# A nanobody against a helix-turn-helix domain

The binder covers a patch near the N-terminus of the target, helix-turn-helix type 11 domain-containing protein. The patch runs from a short opening helix, through a loop with exposed backbone, to the hydrophobic end of another helix. Every structure and every outcome described here is computed, and none is measured.

Target sequence: MNIVDYIPVGYQNAVTRKQLCILTGLSDRKVRDLIADARRETPIINQQDSKGYYIPDTGSIIDMCALRRYVKQEEHRLKSIGWSLKAARRAAGDE

Starting nanobody (VHH): QVQLQESGGGLVQPGGSLRLSCAASGTDISENVMGWYRQAPGKERELVASISKDGSTKYAESVEGRFTISRDNVKNTLYLQMNSLKPEDTAMYYCRDIKSGSWGQGTQVTVSS

This is the structural model for those sequences.
Amino acid sequence: MNIVDYIPVGYQNAVTRKQLCILTGLSDRKVRDLIADARRETPIINQQDSKGYYIPDTGSIIDMCALRRYVKQEEHRLKSIGWSLKAARRAAGDE
Amino acid sequence: QVQLQESGGGLVQPGGSLRLSCAASGTDISENVMGWYRQAPGKERELVASISKDGSTKYAESVEGRFTISRDNVKNTLYLQMNSLKPEDTAMYYCRDIKSGSWGQGTQVTVSS
């Protein structure tokens, strides 16, 4: 099973997680896990506007702007995790 | 360029049957996830059936046991066999190539006495 086969290219074609569950016959949890794993190799965007998931179309300026926003959001999360990890390492004595 | 053309809709009585066809070009339907959707007046388009690359089929609860999705890879054509039709199945029916997001023009199915 490759979840990427069920995720369309282009924001205008986005599919919801409910639609993915019906298309694949998998549980909501399994679909979420497969998307999380697939994101290691492929950008999969959900704009949180109830339209669902899509792979950005590199020929679309709108999609590429969305991809850049996604990258910035993920970079911010990574930085936030780094600050929390630093504090935890210090408490554990890992210097 | 992906092109999809639905046919086979019409007027049937409750309990009747119809077979919808979706002729495809510009894509090999055996290599794609394909779906049938329907849209009743005033409602959002909903998925009713899908067929995966390996031939596995999935159905919405409302049509399970009554509808059968299939394909003919030689003719590059997707089918929906609809049995035991009910008035609530009345809708415009569309096929879709999931990866490209392409839709057909739709074919009307009306179930009425």

Numbering is sequential along each chain and follows no antibody scheme. At the start, the binder's CDR2 and framework Leu47 lie against target Ile22 to Gly25, while CDR1 Val33 and CDR2 Lys53 meet the opening helix. CDR3 sits between target Tyr6 and Leu23 and reaches along the loop to Asn13. Each round mutates the running best and is compared with it.

## CDR2, CDR3 and the Tyr6–Leu23 surface

Round 1 makes S52Y in CDR2 and S100A in CDR3, and predicted binding is reduced. Ser52 only grazes target Tyr6, and Ser100 hydrogen-bonds to target Asn13 through its backbone, which alanine could also do. A tyrosine may crowd the site, but the mutant has no reliable model to test that idea.

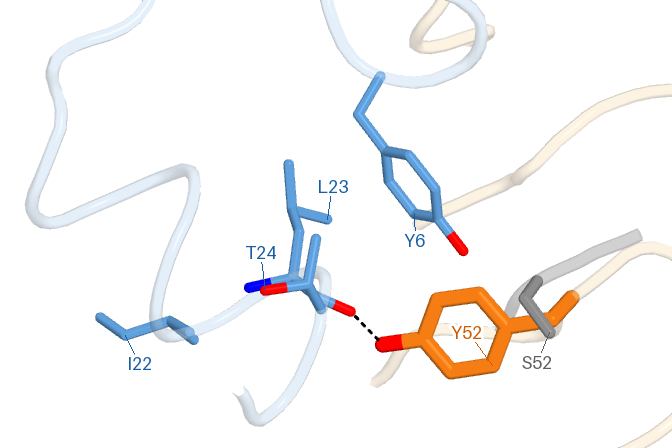
S52Y beside target Tyr6, Ile22, Leu23 and Thr24, with the old side chain gray, the new one orange and target residues blue. In every panel, a dashed line is a polar contact in that particular model; the description keeps to bonds found in a majority of the models.

Round 2 pairs N32H in CDR1 with S100T in CDR3. This is predicted to be advantageous and becomes the running best. Position 32 makes no lasting contact as either residue, and Thr100 keeps the backbone bond to target Asn13. Branched threonine might steady the loop, though the contacts do not explain the gain.

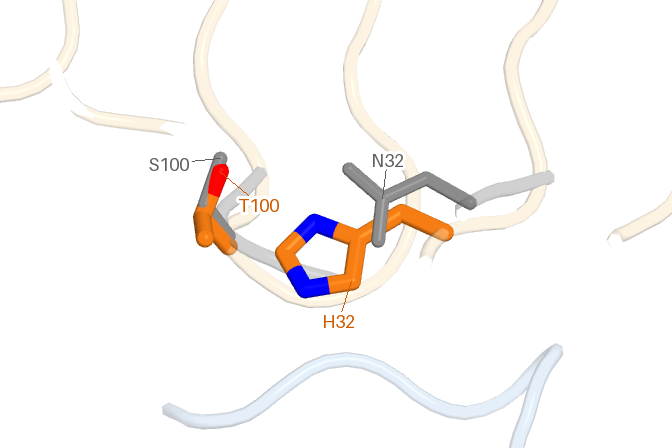
N32H and S100T, with no target residue near enough to draw.

With K58Y in CDR2 and I98G in CDR3, round 3 is expected to be a much weaker binder. Lys58 rests on target Thr24 and Gly25, and Ile98 spans target Tyr6 and Leu23. The mutant cannot be placed with confidence. Glycine would leave a hydrophobic gap and loosen CDR3, although the tyrosine may share the blame.

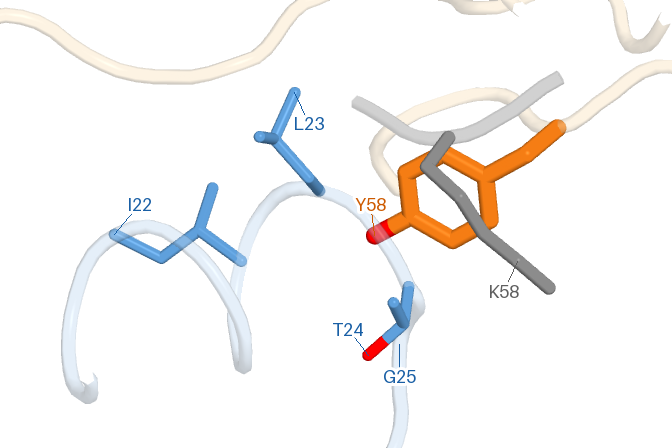
K58Y beside target Ile22 to Gly25.

Round 4 combines S52A in CDR2 with I98E and K99L in CDR3, and predicted affinity decreases sharply. Again no dependable pose emerges. Glutamate would put a charge against target Tyr6 and Leu23, and leucine cannot donate the hydrogen bonds that Lys99 gives to the backbone of target Val4 and Ile7.

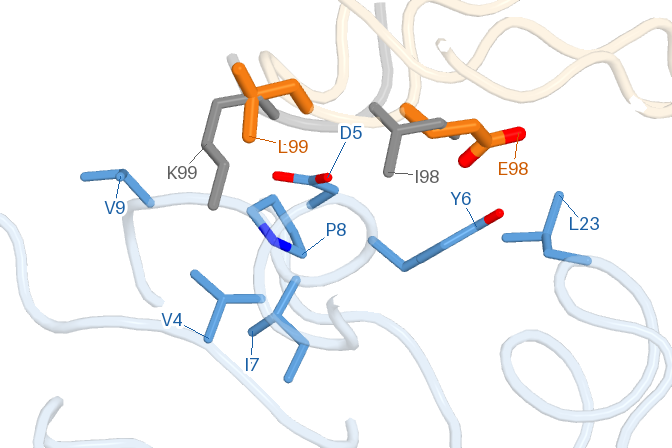
I98E and K99L with target Val4 to Val9 and Leu23.

Round 5 brings E31A in CDR1 and S52N and K58N in CDR2. Predicted binding is improved, and all three are kept. Asn52 lies against target Tyr6 and hydrogen-bonds to it, where serine hardly reached. Asn58 gives up the lysine's contact with target Thr24 but touches Leu23 and Gly25 and bonds to the Leu23 backbone. Short amides plausibly suit these close quarters.

The framework also engages target Gln19, through a hydrogen bond from Tyr37 and packing by Tyr37 and Leu47, while binder Lys99 eases off target Asp5. Position 31 stays clear of the target.

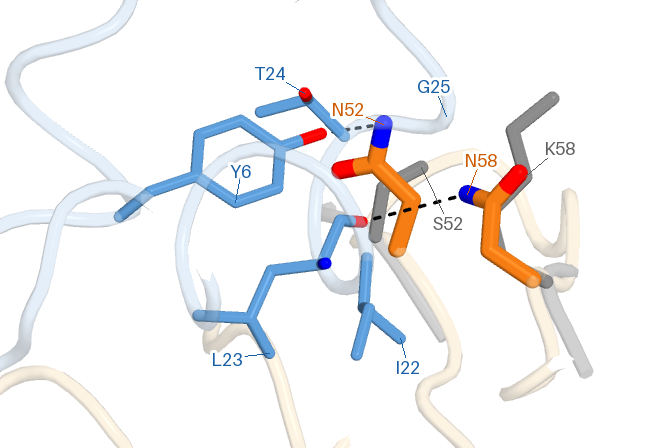
S52N and K58N with target Tyr6 and Ile22 to Gly25.

## The Asn13 loop and CDR1

Round 6 changes CDR3 with T100S and G101R, which is predicted to be severely damaging. Arg101 looks productive: it lies on target Val9, forms a salt bridge with Asp57 and bonds through its backbone to Asn13. However, Ser100 now only brushes target Val9 and Asn13, and the framework loses target Gln19. The new contacts seem to come at the cost of the binder's overall seating.

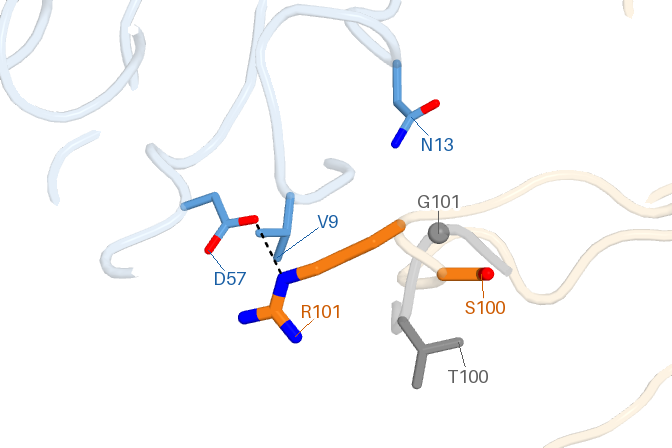
T100S and G101R with target Val9, Asn13 and Asp57, the old binder overlaid on the new pose.

D28P and S30N, both in CDR1, make up round 7. They are expected to help and join the running best. Neither position holds a contact before or after, so any explanation is indirect; proline may stiffen the loop.

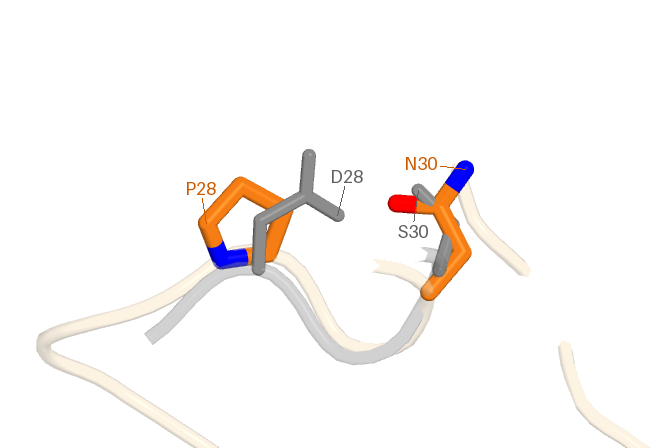
D28P and S30N, with no target residue close enough to show.

Round 8 tries V33W in CDR1, N58L in CDR2 and R96S in CDR3. Predicted binding is greatly reduced, and the placement becomes uncertain. Tryptophan may be too large for the spot Val33 fills against target Asp5 and Tyr6. Leucine cannot reproduce the Asn58 bond to the target Leu23 backbone, and serine is probably too short to replace Arg96 at the target Asn13 backbone.

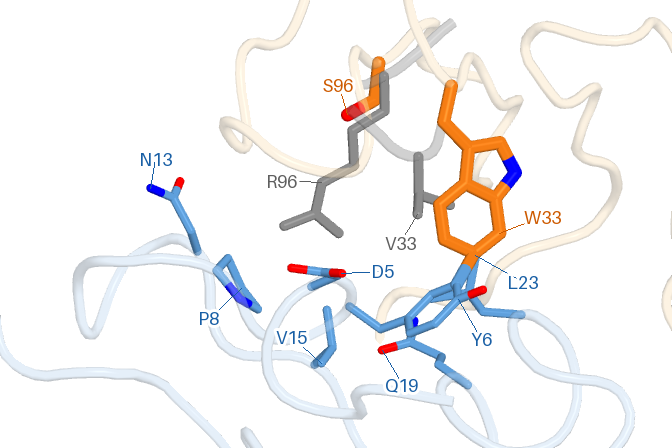
V33W and R96S among target residues including Asp5, Tyr6, Asn13 and Leu23.

## The opening helix and the edges of CDR2

In round 9, I98M and T100R in CDR3 are expected to hurt badly. Met98 still meets target Leu23 but loses Tyr6, while Arg100 preserves the backbone bond to target Asn13. The visible loss is therefore at position 98, where flexible methionine apparently fits less well than branched isoleucine.

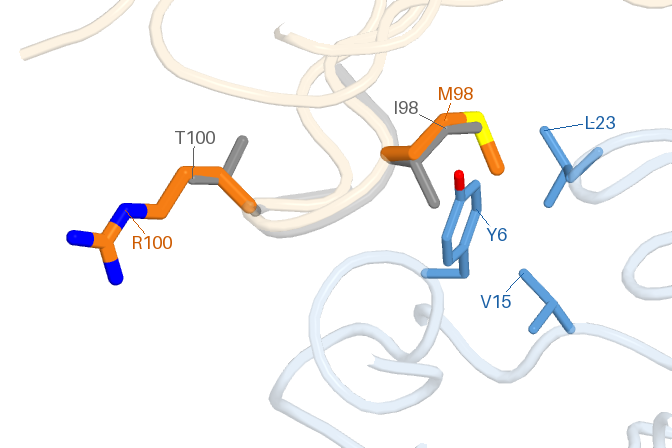
I98M and T100R with target Tyr6, Val15 and Leu23.

Round 10 puts N52F and K53Q into CDR2, and predicted affinity decreases steeply. Phe52 stays against target Tyr6 but cannot hydrogen-bond to it. Gln53 replaces the salt bridge to target Asp5 with a neutral hydrogen bond. Both residues keep their partners, which suggests that the kind of interaction matters here.

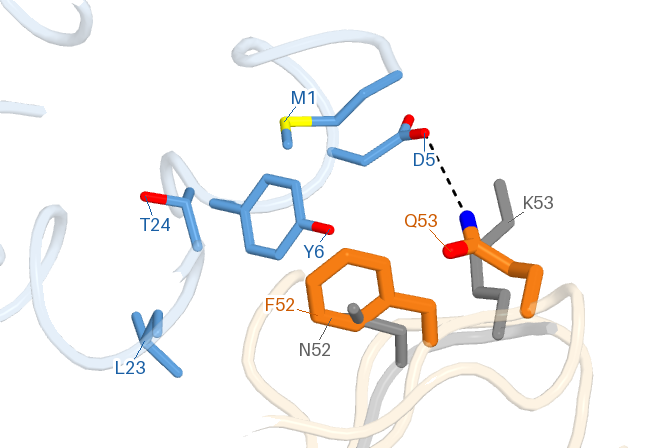
N52F and K53Q with target residues including Asp5 and Tyr6.

Y59N in CDR2 and I98A in CDR3, in round 11, give what is expected to be a far weaker binder. No trustworthy pose is found. Tyr59 only skims target Ile22, so the likelier cause is that alanine is too small to span target Tyr6 and Leu23.

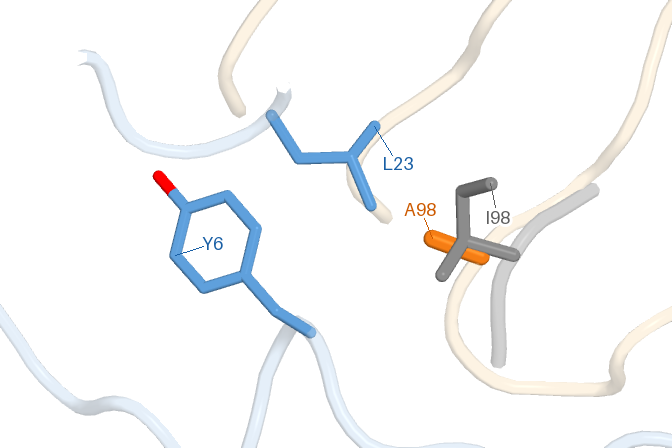
I98A with target Tyr6 and Leu23.

Round 12 alters CDR2 with D54R and S56T. Predicted affinity increases, and this becomes the running best. Neither site holds a contact in either form, though nearby Asn58 settles against target Gly25. A subtle change in loop shape or charge could be responsible, but the contacts say little.

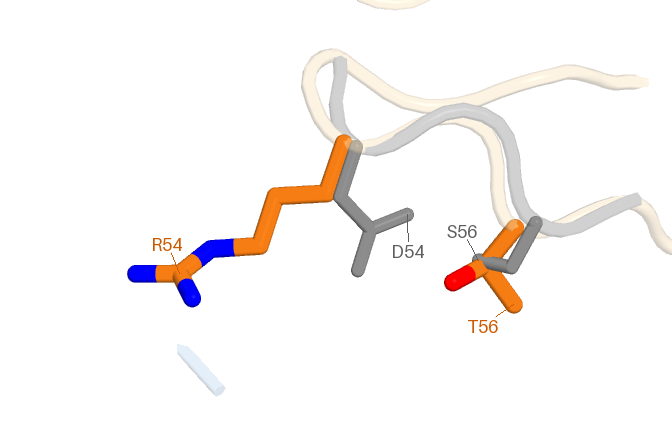
D54R and S56T, with no target residue within drawing range.

## The target backbone from Val4 to Val9 and around Leu23

Round 13 makes Y59L in CDR2 and K99N in CDR3, a pair predicted to be strongly damaging. Position 59 remains marginal at target Ile22. Asn99 keeps the backbone-to-backbone bond with target Val9, but trades the bonds to the target Val4 and Ile7 backbone for one to that of Asp5. Lysine's long arm and charged tip probably suit the carbonyls at this helix end better.

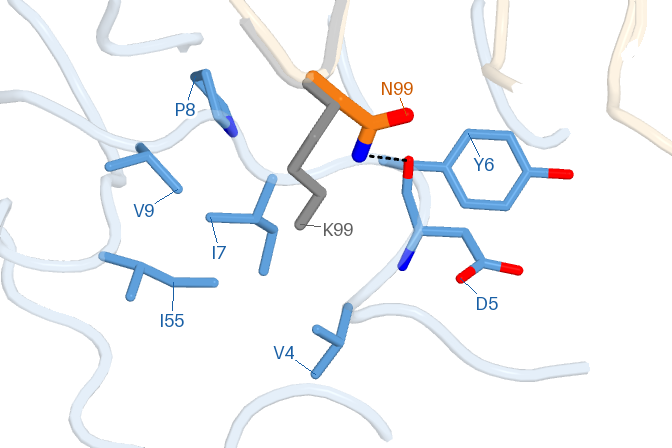
K99N with target Val4 to Val9 and Ile55.

For round 14, S50G in CDR2 and G101S in CDR3, predicted binding is reduced. Ser50 both touches target Leu23 and hydrogen-bonds to its backbone, whereas glycine scarcely reaches it. Ser101 moves against target Asn13, but Thr100 loses its bond there. As in round 6, a side chain at 101 may displace its neighbour.

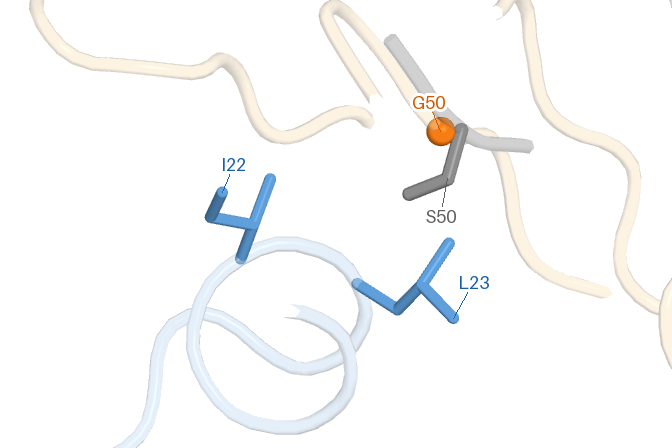
S50G with target Ile22 and Leu23.

Round 15 combines S50A and Y59I in CDR2 with I98S in CDR3, and is expected to hurt considerably. Ala50 keeps contact with target Leu23 but lacks the bonding hydroxyl, and Ile59 drifts off the target. Small, polar Ser98 loses target Tyr6 and only grazes Pro8 and Leu23. Binder Tyr37 also lets go of target Gln19.

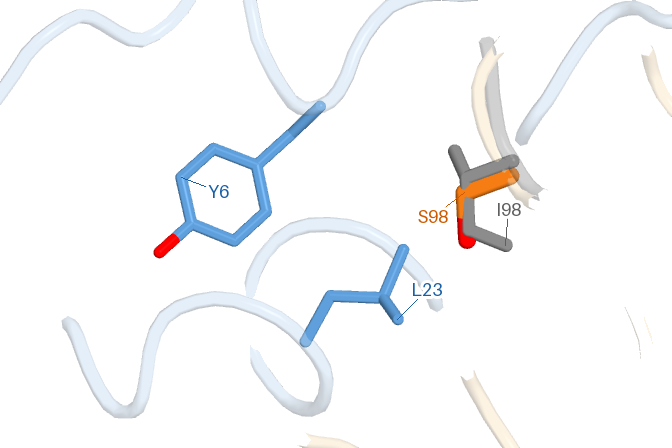
I98S with target Tyr6 and Leu23.

With N58L in CDR2 and K99R in CDR3, round 16 is expected to be a weaker binder. Asn58 by now bonds to the backbone of target Leu23 and Thr24, while leucine merely brushes that stretch. Arg99 retains the lysine's hydrogen bonds but comes off target Asp5, which binder Lys53 now lies against. The framework loses target Gln19. The missing bonds at 58 are a plausible cause.

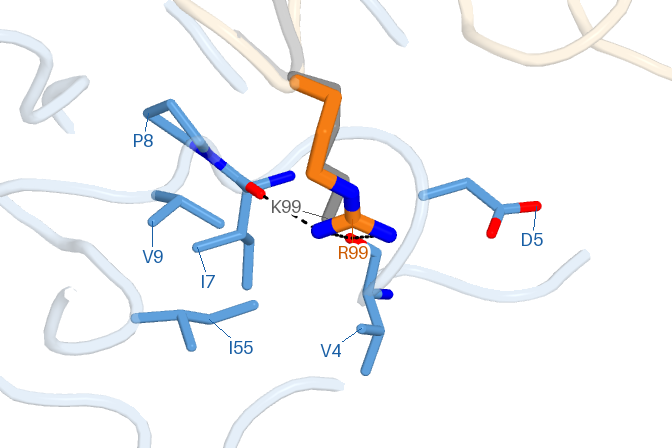
K99R with target residues including Val4, Asp5, Ile7 and Val9.

Round 17 takes N58H in CDR2 with I98F and K99R in CDR3, and predicted binding is much reduced. His58 preserves both bonds to the target backbone, but Phe98 holds only target Leu23 and loses Tyr6. Arg99 gains a salt bridge to target Asp5 and packing on Val4 while losing the Ile7 bond, and binder Tyr37 leaves target Gln19. The bulkier CDR3 may no longer seat properly.

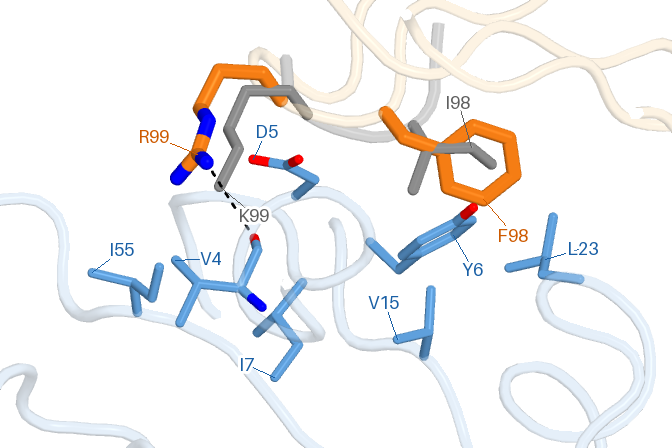
I98F and K99R with target residues including Val4 to Ile7 and Leu23.

## The resulting complex

The best design overall comes from round 12 and carries D28P, S30N, E31A, N32H, S52N, D54R, S56T, K58N and S100T. Its interface is modelled with confidence, and its predicted binding is greatly improved over the start.

Final nanobody: QVQLQESGGGLVQPGGSLRLSCAASGTPINAHVMGWYRQAPGKERELVASINKRGTTNYAESVEGRFTISRDNVKNTLYLQMNSLKPEDTAMYYCRDIKTGSWGQGTQVTVSS

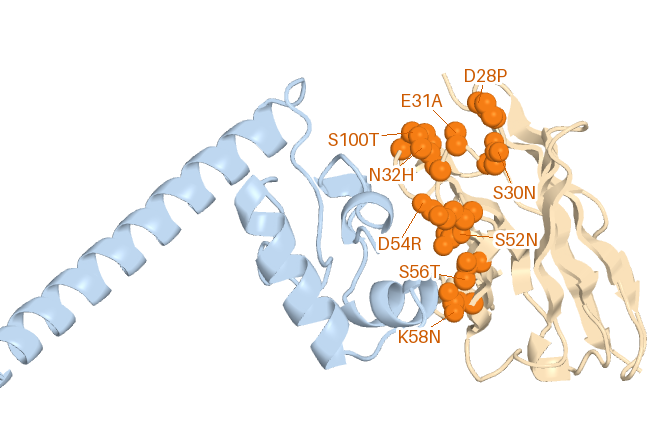
The whole final complex, target pale blue and binder pale orange, with side chains that differ from the start as orange spheres.

## What the target wants

Because mutations always come in groups, preferences at single positions are inferences. The predictions favor a compact hydrophobic core, with binder Ile98 spanning target Tyr6 and Leu23, Val33 against target Asp5 and Tyr6, and Leu47 and Ala60 at target Ile22. Every design that replaces Ile98, whether with something smaller, charged, more flexible or aromatic, is predicted to bind far more weakly.

Around that core they favor hydrogen bonds, many to the target's backbone. Binder Ser50 and Asn58 serve the helix end at target Leu23, Lys99 reaches the target Val4 and Ile7 backbone, and Arg96 and Thr100 hold target Asn13. Binder Asn52 bonds to target Tyr6, Tyr37 bonds to target Gln19, and Lys53 supplies a positive charge for target Asp5.

The predictions argue against large aromatics at binder positions 33 and 52, leucine at 58, a side chain at 101, and new contacts that cost the hold on target Gln19. They leave the most room for change in the parts of CDR1 and CDR2 that stay clear of the target.